# A nanobody against a ribbon-helix-helix CopG domain protein, substitution by substitution

The target is the ribbon-helix-helix protein CopG domain-containing protein from Mesorhizobium.

Target sequence: MTRLSVAEELESAADRIADISRADLQVILRRAALMLRNVSGVPLEPATEDALNSIAAEMNIGRSDLIQIVLREWLETNAYLPVRTVDEESETDGSA

Starting nanobody, numbered sequentially along the chain: QVQLVESGGGLVRPGGSLRLSCAASGSDSSGYAMGWYRQAPGKQRELVARIGPFGNTYYADSVKGRFTISRDNAKNAVYLQMNSLKPEDTAVYYCNAEDALSPGLDYWGQGTQVTVSS

The two are predicted to dock like this:
């Protein structure tokens, strides 16, 4: 179930509130509450979303993959994530 | 699957310059962090310079101000301009590509020898 799908369901329910049974409304509200507890996403400004979608299409990758790449690069550049500085799996030549 | 081929190594006197090139093939490398490691005899490979998919750079302290990494995504290539070379820069230089979505999944070139000697 996606955030967009739940948002559309809530908007539809609000538009037809007089016609929805109390039981059906309770199901809709409980589903939305469950989604909000489990949401890990961060809403972004529409212009930022548009730019991300455009870049993702140009790179032929998904939006989520693009965001992960951008954040990792920024975090590494600013020393919030380590950059590997030694390839510890490389062998020395033994004789030193 | 990415294959990397280095070129541009050689023998140069102290104070000289070299430009290393790394051509990537097999797939588009634009989403990869690219870099150069070097390995001197008896040592593990150490990072020299790295450039992220969006152009942000990292340099080892020992090469800052002397080396410049760059990439050309249209040519699927990465470059290392090495100026003011010193004898301690002598090593085999390896091109590296790391998939930003799968950290630790690396591709390596065969290496190119750089020797800085009087």

Both the structures and the binding outcomes described here are computed estimates based on predicted interfaces; nothing has been measured in the laboratory.

## The third loop: positions 106 and 100

Trial 1 tries tyrosine in place of Asp106, in the binder's third loop (CDR3); binding to the target drops, per the model. In the starting design, Asp106 forms a salt bridge with the target's Arg84. The tyrosine cannot be placed with confidence, so its own contacts stay unknown. A likely reason for the loss is charge: tyrosine is neutral and cannot replace the negative partner that Arg84 had. The starting design remains the running best.

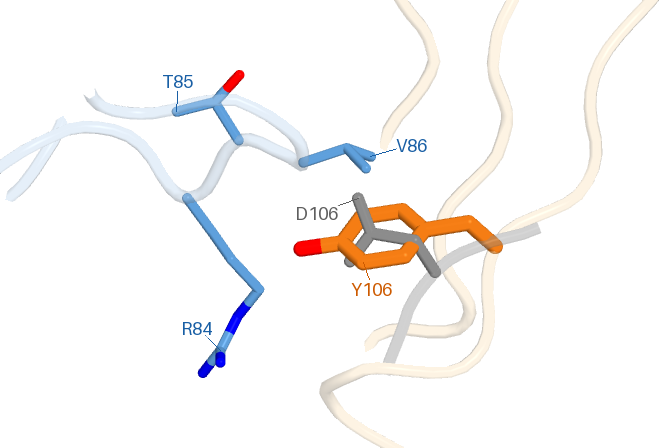
Tyrosine in place of Asp106, with the old side chain in gray, the new one in orange, and the target's Arg84, Thr85 and Val86 in blue. Each close-up shows one of several predicted models, with close polar atoms joined by dashes; the text goes by what most predictions agree on, which may be fewer bonds.

Trial 2 turns to Ala100, also in CDR3. Engineered into the running best, methionine in place of Ala100 is predicted to tighten binding to the target. Alanine touches only the target's Ile69. Methionine keeps that contact and adds Arg72 and Glu73, while its backbone hydrogen-bonds to Arg72. The longer, nonpolar side chain probably helps by covering more of the helix surface. Met100 is carried forward.

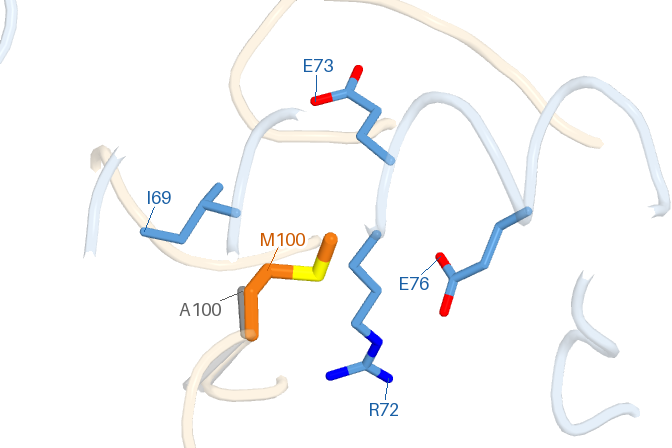
Methionine in place of Ala100, with the target's Ile69, Arg72, Glu73 and Glu76.

## The second loop meets the third: positions 50, 52, 55 and 100

Trial 3 makes two substitutions: alanine in place of Gly55, in the second loop (CDR2), and isoleucine in place of Met100. Predicted affinity for the target after this pair: sharply reduced. At position 55 the backbone hydrogen bond to the target's Glu73 survives. At position 100, isoleucine still reaches Ile69 and Arg72 but loses Glu73 and the backbone hydrogen bond to Arg72. Farther away, Arg45 of the binder loses its salt bridge with the target's Asp87. The shorter isoleucine may cover the helix less well, but the trial cannot separate its effect from that of alanine. Neither substitution is kept.

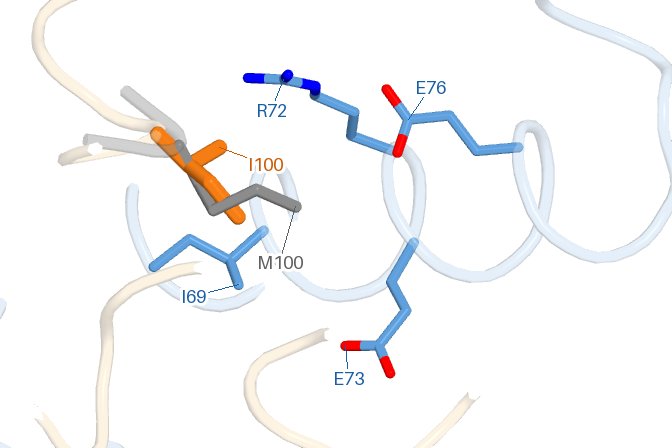
Isoleucine in place of Met100, with the target's Ile69, Arg72, Glu73 and Glu76.

Trial 4 also pairs two substitutions, both in CDR2: lysine in place of Arg50 and phenylalanine in place of Gly52. The pair vs. the running best: stronger, by prediction. Lysine, still positively charged, keeps the salt bridge with the target's Glu76. Glycine has no side chain to offer and sits only at the edge of Glu73, whereas phenylalanine lies against Glu73, Glu76 and Thr77. The added aromatic surface is a plausible source of the gain, though the two changes were never tested apart. Both are carried forward.

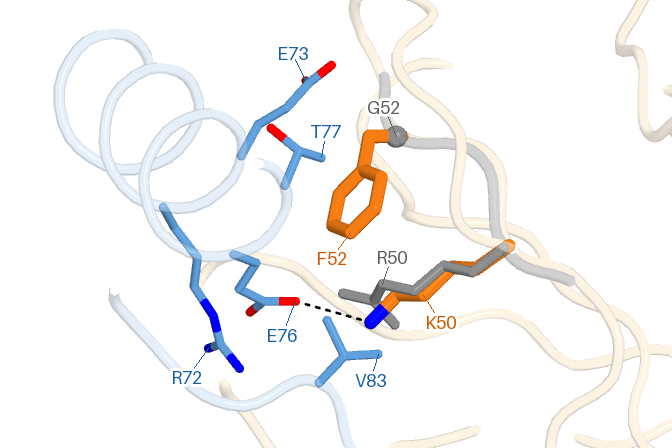
Lysine in place of Arg50 and phenylalanine in place of Gly52, with the target's Arg72, Glu73, Glu76, Thr77 and Val83.

## Along the third loop: positions 96, 101, 103, 105 and 106

Trial 5 tries three substitutions in CDR3: methionine in place of Asn96, phenylalanine in place of Leu101 and serine in place of Asp106; binding to the target drops steeply, per the model. The whole binder shifts on the target. Met96 and Ser106 now rest against Val86, and Phe101 trades Gln68 for Ile61 while keeping Asp65 and Ile69. Serine cannot supply the charge that Asp106 offered to Arg84, which may contribute, but with three changes and a moved binder no single cause stands out. The running best is unchanged.

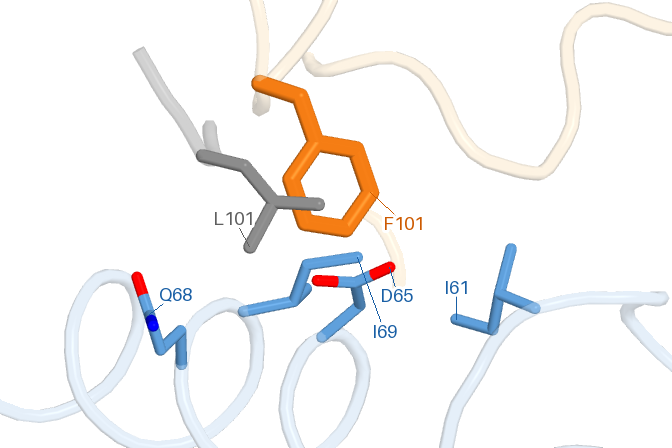
Phenylalanine in place of Leu101, with the target's Ile61, Asp65, Gln68 and Ile69.

Trial 6 isolates position 101. Engineered into the running best, serine in place of Leu101 is predicted to leave binding to the target about the same. Leucine sits against Asp65, Gln68 and Ile69; serine keeps the first and last of these. Phe54 of the binder also loses contact with the target's Met59 and Ile69. A smaller, polar side chain might be expected to cost something here, and the contacts don't explain why it doesn't. Leu101 stays.

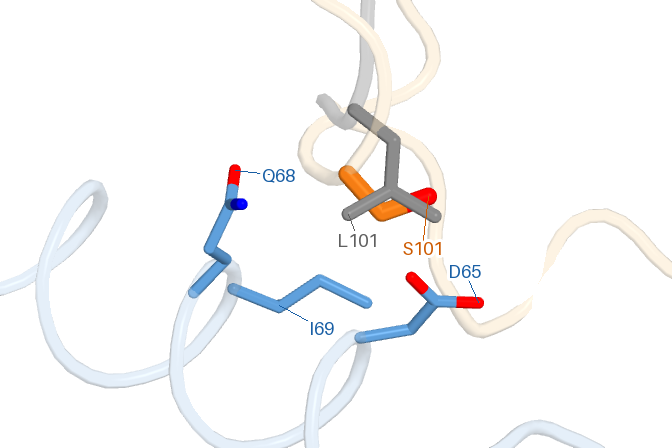
Serine in place of Leu101, with the target's Asp65, Gln68 and Ile69.

Trial 7 combines histidine in place of Phe52 with glutamine in place of Pro103. Predicted affinity for the target after both: essentially unchanged. Histidine gives up Thr77 but stays against Glu73 and hydrogen-bonds to Glu76. Glutamine scarcely reaches Arg72, which proline had touched. Histidine is also aromatic, and its polar contact with Glu76 may offset the lost surface. The running best keeps Phe52 and Pro103.

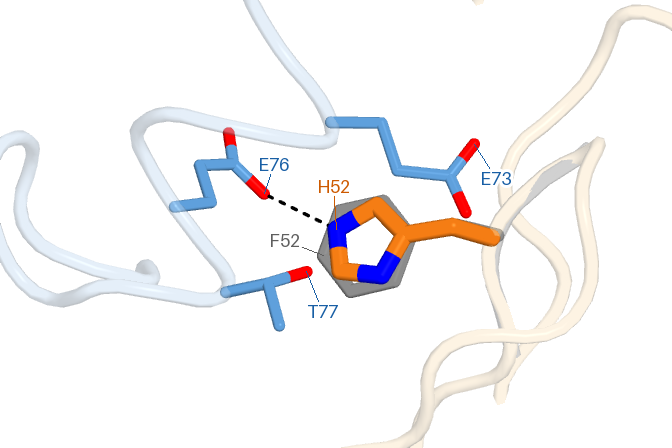
Histidine in place of Phe52, with the target's Glu73, Glu76 and Thr77.

Trial 8 changes one residue late in CDR3. Tryptophan in place of Leu105 vs. the running best: equivalent, by prediction. Neither side chain makes a steady contact with the target, so the extra aromatic bulk probably has nothing to work on in this arrangement. Leu105 stays.

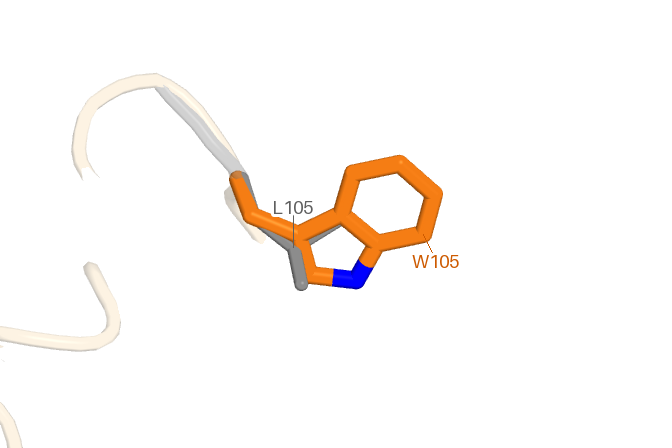
Tryptophan in place of Leu105, with no target residue close enough to be drawn.

Trial 9 returns to position 101 and tries tyrosine in place of Leu101; binding to the target drops, per the model. Tyrosine gains a hydrogen bond to Asp65 and still touches Gln68, but it loses Ile69, as does Phe54 of the binder. One reading is that the new polar contact doesn't repay the lost nonpolar one; the serine tried earlier did keep its contact with Ile69. Leu101 stays again.

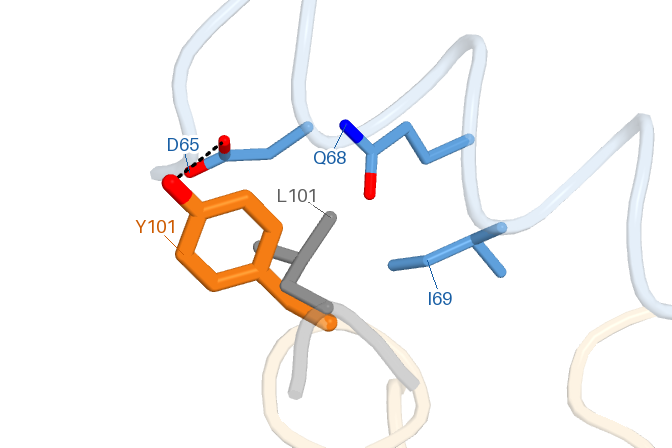
Tyrosine in place of Leu101, with the target's Asp65, Gln68 and Ile69.

## Both loops together: positions 55, 103 and 105

Trial 10 makes three substitutions: tyrosine in place of Gly55, arginine in place of Pro103 and tryptophan in place of Leu105. Engineered into the running best, the trio is predicted to tighten binding to the target. The binder shifts its position. Tyr55 keeps the backbone hydrogen bond to Glu73, Arg103 forms a salt bridge with the target's Asp65, and Trp105 now rests against Thr92. Arg45 of the binder also gains contact with Glu88, while Gln44 loses its contacts there and at Val86. The opposite charges of Arg103 and Asp65 are a reasonable explanation, but credit belongs to the trio. Tryptophan alone changed nothing in the earlier arrangement. All three are carried forward.

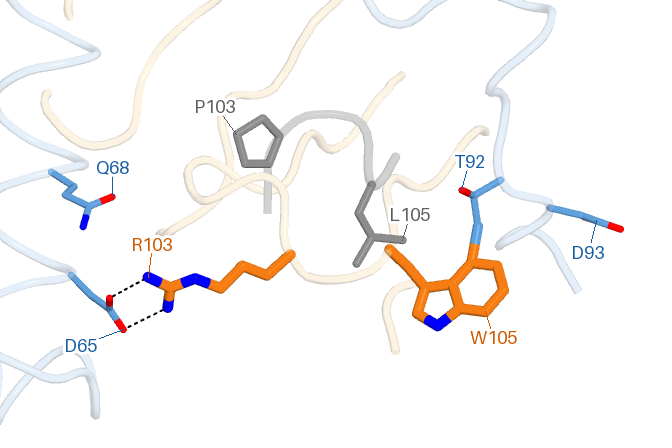
Arginine in place of Pro103 and tryptophan in place of Leu105, with the old binder laid onto the new pose and the target's Asp65, Gln68, Thr92 and Asp93.

## The second loop against the helices: positions 50, 52, 54 and 56

Trial 11 replaces three residues at once: threonine for Phe52, isoleucine for Phe54 and threonine for Asp106. Predicted affinity for the target after the three: sharply reduced. Before the change, Phe52 lies against Glu73, Glu76 and Thr77, Phe54 sits among Ile55, Leu66, Val70 and Glu73, and Asp106 touches Val86. None of the replacements can be placed confidently. Losing two large aromatic side chains together is a likely contributor, though the trial can't apportion the damage. The running best stands.

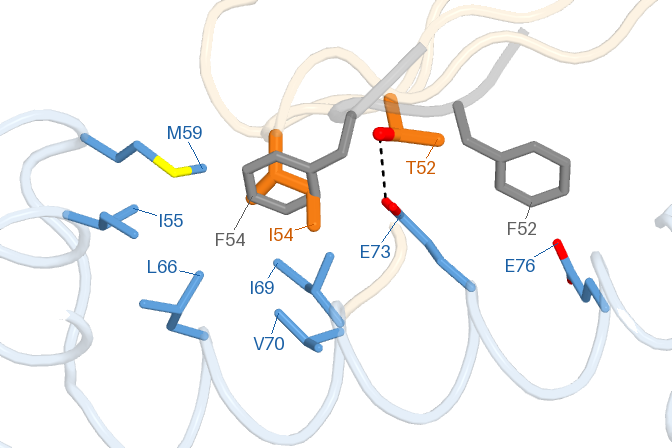
Threonine in place of Phe52 and isoleucine in place of Phe54, with the target's Ile55, Met59, Leu66, Ile69, Val70, Glu73 and Glu76.

Trial 12 combines alanine in place of Phe52, alanine in place of Met100 and proline in place of Arg103. The combination vs. the running best: far weaker, by prediction. Ala52 keeps only Glu73, and Ala100 keeps Ile69 and its backbone hydrogen bond to Arg72. Pro103 touches Arg72 but has no charge to pair with Asp65. Phe54 gains contact with Met59 and Ile69, evidently without compensating. Lost side-chain size and lost charge both fit the result, and they cannot be separated. Nothing is carried forward.

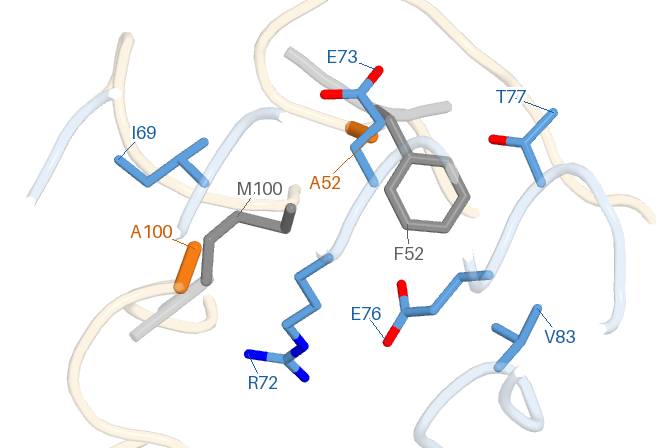
Alanine in place of Phe52 and of Met100, with the target's Ile69, Arg72, Glu73, Glu76, Thr77 and Val83.

Trial 13 tries serine in place of Asn56, in CDR2; binding to the target holds steady, per the model. Both residues hydrogen-bond to Glu73 through backbone and side chain, and both touch Glu73 and Thr77. Serine is smaller but also polar, which probably lets it fill the same role. Asn56 stays.

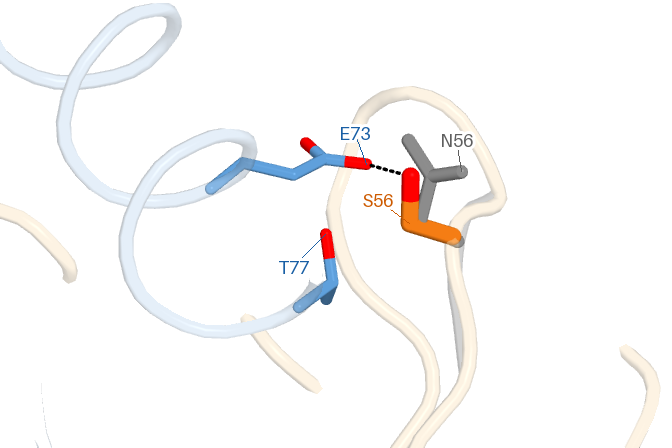
Serine in place of Asn56, with the target's Glu73 and Thr77.

Trial 14 brings three substitutions: arginine in place of Lys50, alanine in place of Phe52 and alanine in place of Met100. Engineered into the running best, they are predicted to loosen binding to the target severely. Lys50 had touched Val83 and hydrogen-bonded to the backbone of Arg84, despite sitting near the like-charged Arg72. None of the new side chains can be placed confidently. The two alanines remove much of the surface that phenylalanine and methionine supplied, a probable part of the loss; arginine's share is unknown. The running best is unchanged.

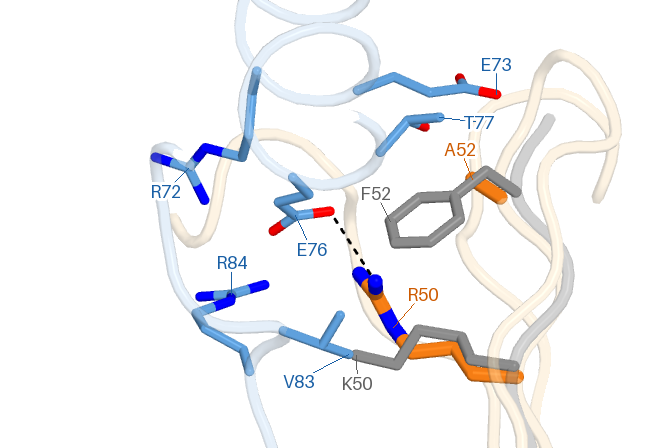
Arginine in place of Lys50 and alanine in place of Phe52, with the target's Arg72, Glu73, Glu76, Thr77, Val83 and Arg84.

## The turn of the second loop: positions 52, 53 and 54, with 96 and 103

Trial 15 tests alanine in place of Pro53. Predicted affinity for the target after this single substitution: reduced. Proline only grazes Ile69 and Glu73. Alanine gains a backbone hydrogen bond to Glu73, and Phe54 picks up Met59 and Ile69, while Leu47 of the binder loses Thr85. On balance the contacts look no poorer, so they don't explain the loss. Pro53 stays.

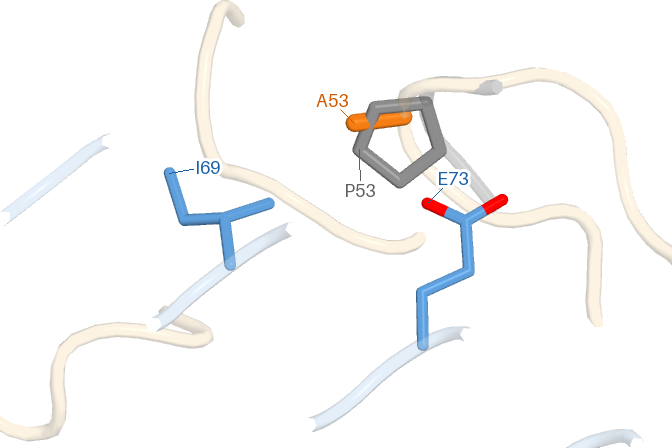
Alanine in place of Pro53, with the target's Ile69 and Glu73.

Trial 16 pairs serine in place of Phe52 with proline in place of Arg103. The pair vs. the running best: far weaker, by prediction. Neither new residue can be placed confidently. What is given up is clear: Phe52's broad contact with Glu73, Glu76 and Thr77, and Arg103's salt bridge with Asp65. Serine is too small to replace the first, and uncharged proline cannot restore the second, so either could contribute. Both originals stay.

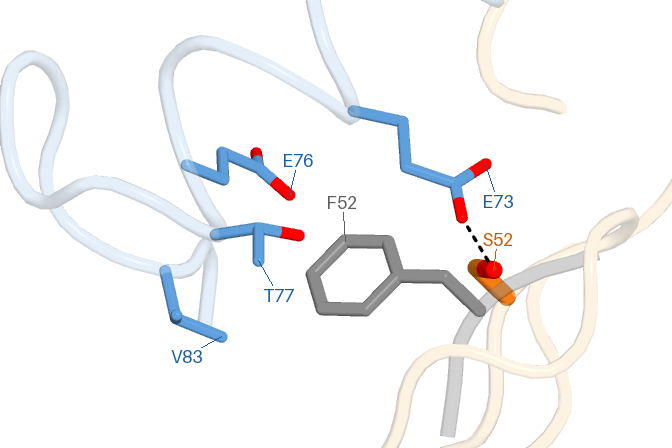
Serine in place of Phe52, with the target's Glu73, Glu76, Thr77 and Val83.

Trial 17 tries phenylalanine in place of Pro53; binding to the target drops steeply, per the model. Phenylalanine touches Met59 and Ile69 and gains a backbone hydrogen bond to Glu73, and Phe54 also gains Ile69. More contact accompanies a worse prediction, and the contacts give no reason. Pro53 stays.

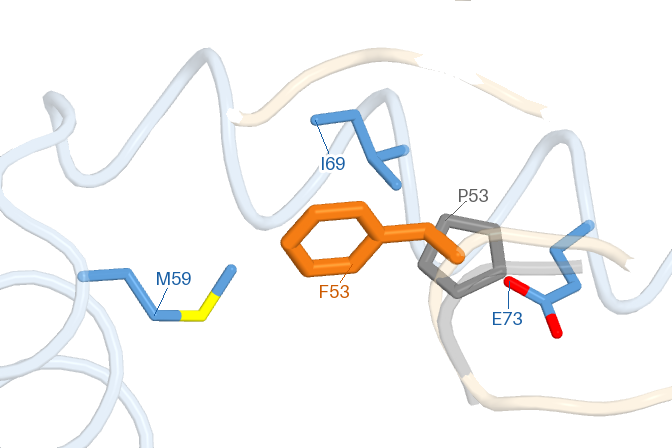
Phenylalanine in place of Pro53, with the target's Met59, Ile69 and Glu73.

Trial 18 combines glycine in place of Phe54 with valine in place of Asn96. Engineered into the running best, the two are predicted to loosen binding to the target severely. Phe54 had sat among Ile55, Leu66, Val70 and Glu73, and Asn96 against Val86. Neither replacement is placed confidently. Glycine has no side chain to fill that largely nonpolar site, which probably matters, though valine's part is untested. Neither is carried forward.

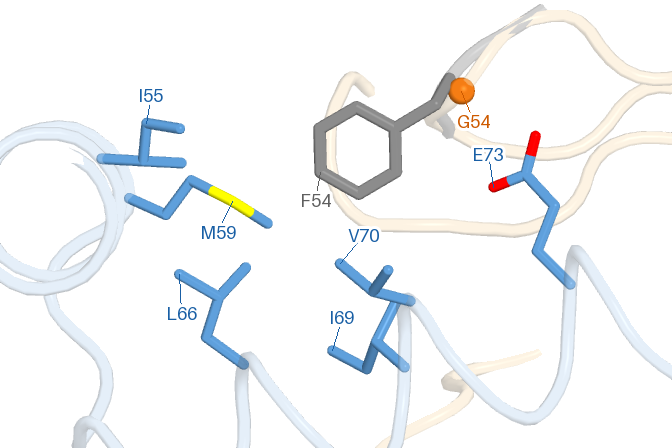
Glycine in place of Phe54, with the variant laid onto the earlier design's pose and the target's Ile55, Met59, Leu66, Ile69, Val70 and Glu73.

## The complete interface

The overall best is the design from trial 10, carrying Lys50, Phe52, Tyr55, Met100, Arg103 and Trp105. It is predicted to bind far better than the starting nanobody, although its modelled interface earns only moderate confidence.

Final nanobody: QVQLVESGGGLVRPGGSLRLSCAASGSDSSGYAMGWYRQAPGKQRELVAKIFPFYNTYYADSVKGRFTISRDNAKNAVYLQMNSLKPEDTAVYYCNAEDMLSRGWDYWGQGTQVTVSS

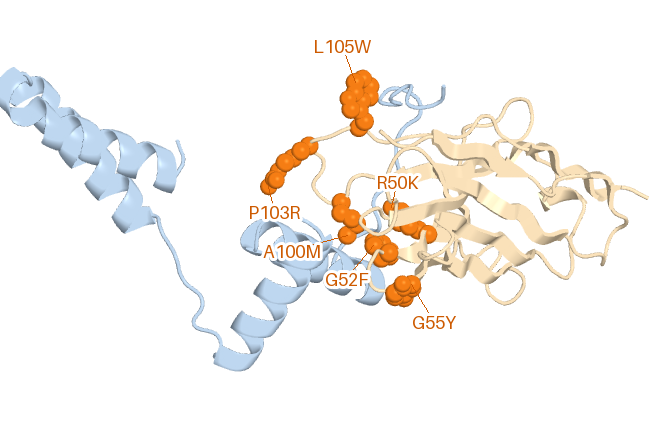
The whole final complex, with the target in pale blue, the binder in pale orange, and the side chains that differ from the start as orange spheres.

## What this target wants from a binder

The predictions favor a second loop that presses large aromatic side chains against the target's helices. Phenylalanine at 54 suits the nonpolar site around Ile55, Leu66 and Val70, and phenylalanine at 52 covers Glu73, Glu76 and Thr77. Small replacements at either position appear only in combinations that fare far worse, so their separate costs are unknown; histidine at 52, paired with glutamine at 103, holds level. Position 56 needs a small polar residue that can hydrogen-bond to Glu73, and asparagine and serine serve equally. Proline is favored at 53, where alanine and phenylalanine each lose on their own, for reasons the contacts don't show.

In the third loop, methionine at 100 clearly beats alanine in the starting design. At 101, leucine and serine come out level, while tyrosine is worse. Aspartate is favored over tyrosine at 106. Arginine at 103 offers a positive charge to Asp65, but its benefit arrives together with Tyr55 and Trp105; likewise, Lys50 arrives with Phe52.

What to avoid, on these predictions, is stripping bulk from 52, 54 and 100, especially several at once, or altering Pro53. It is also unwise to judge a substitution by its contact count alone: at 53, added contacts accompany weaker predicted binding.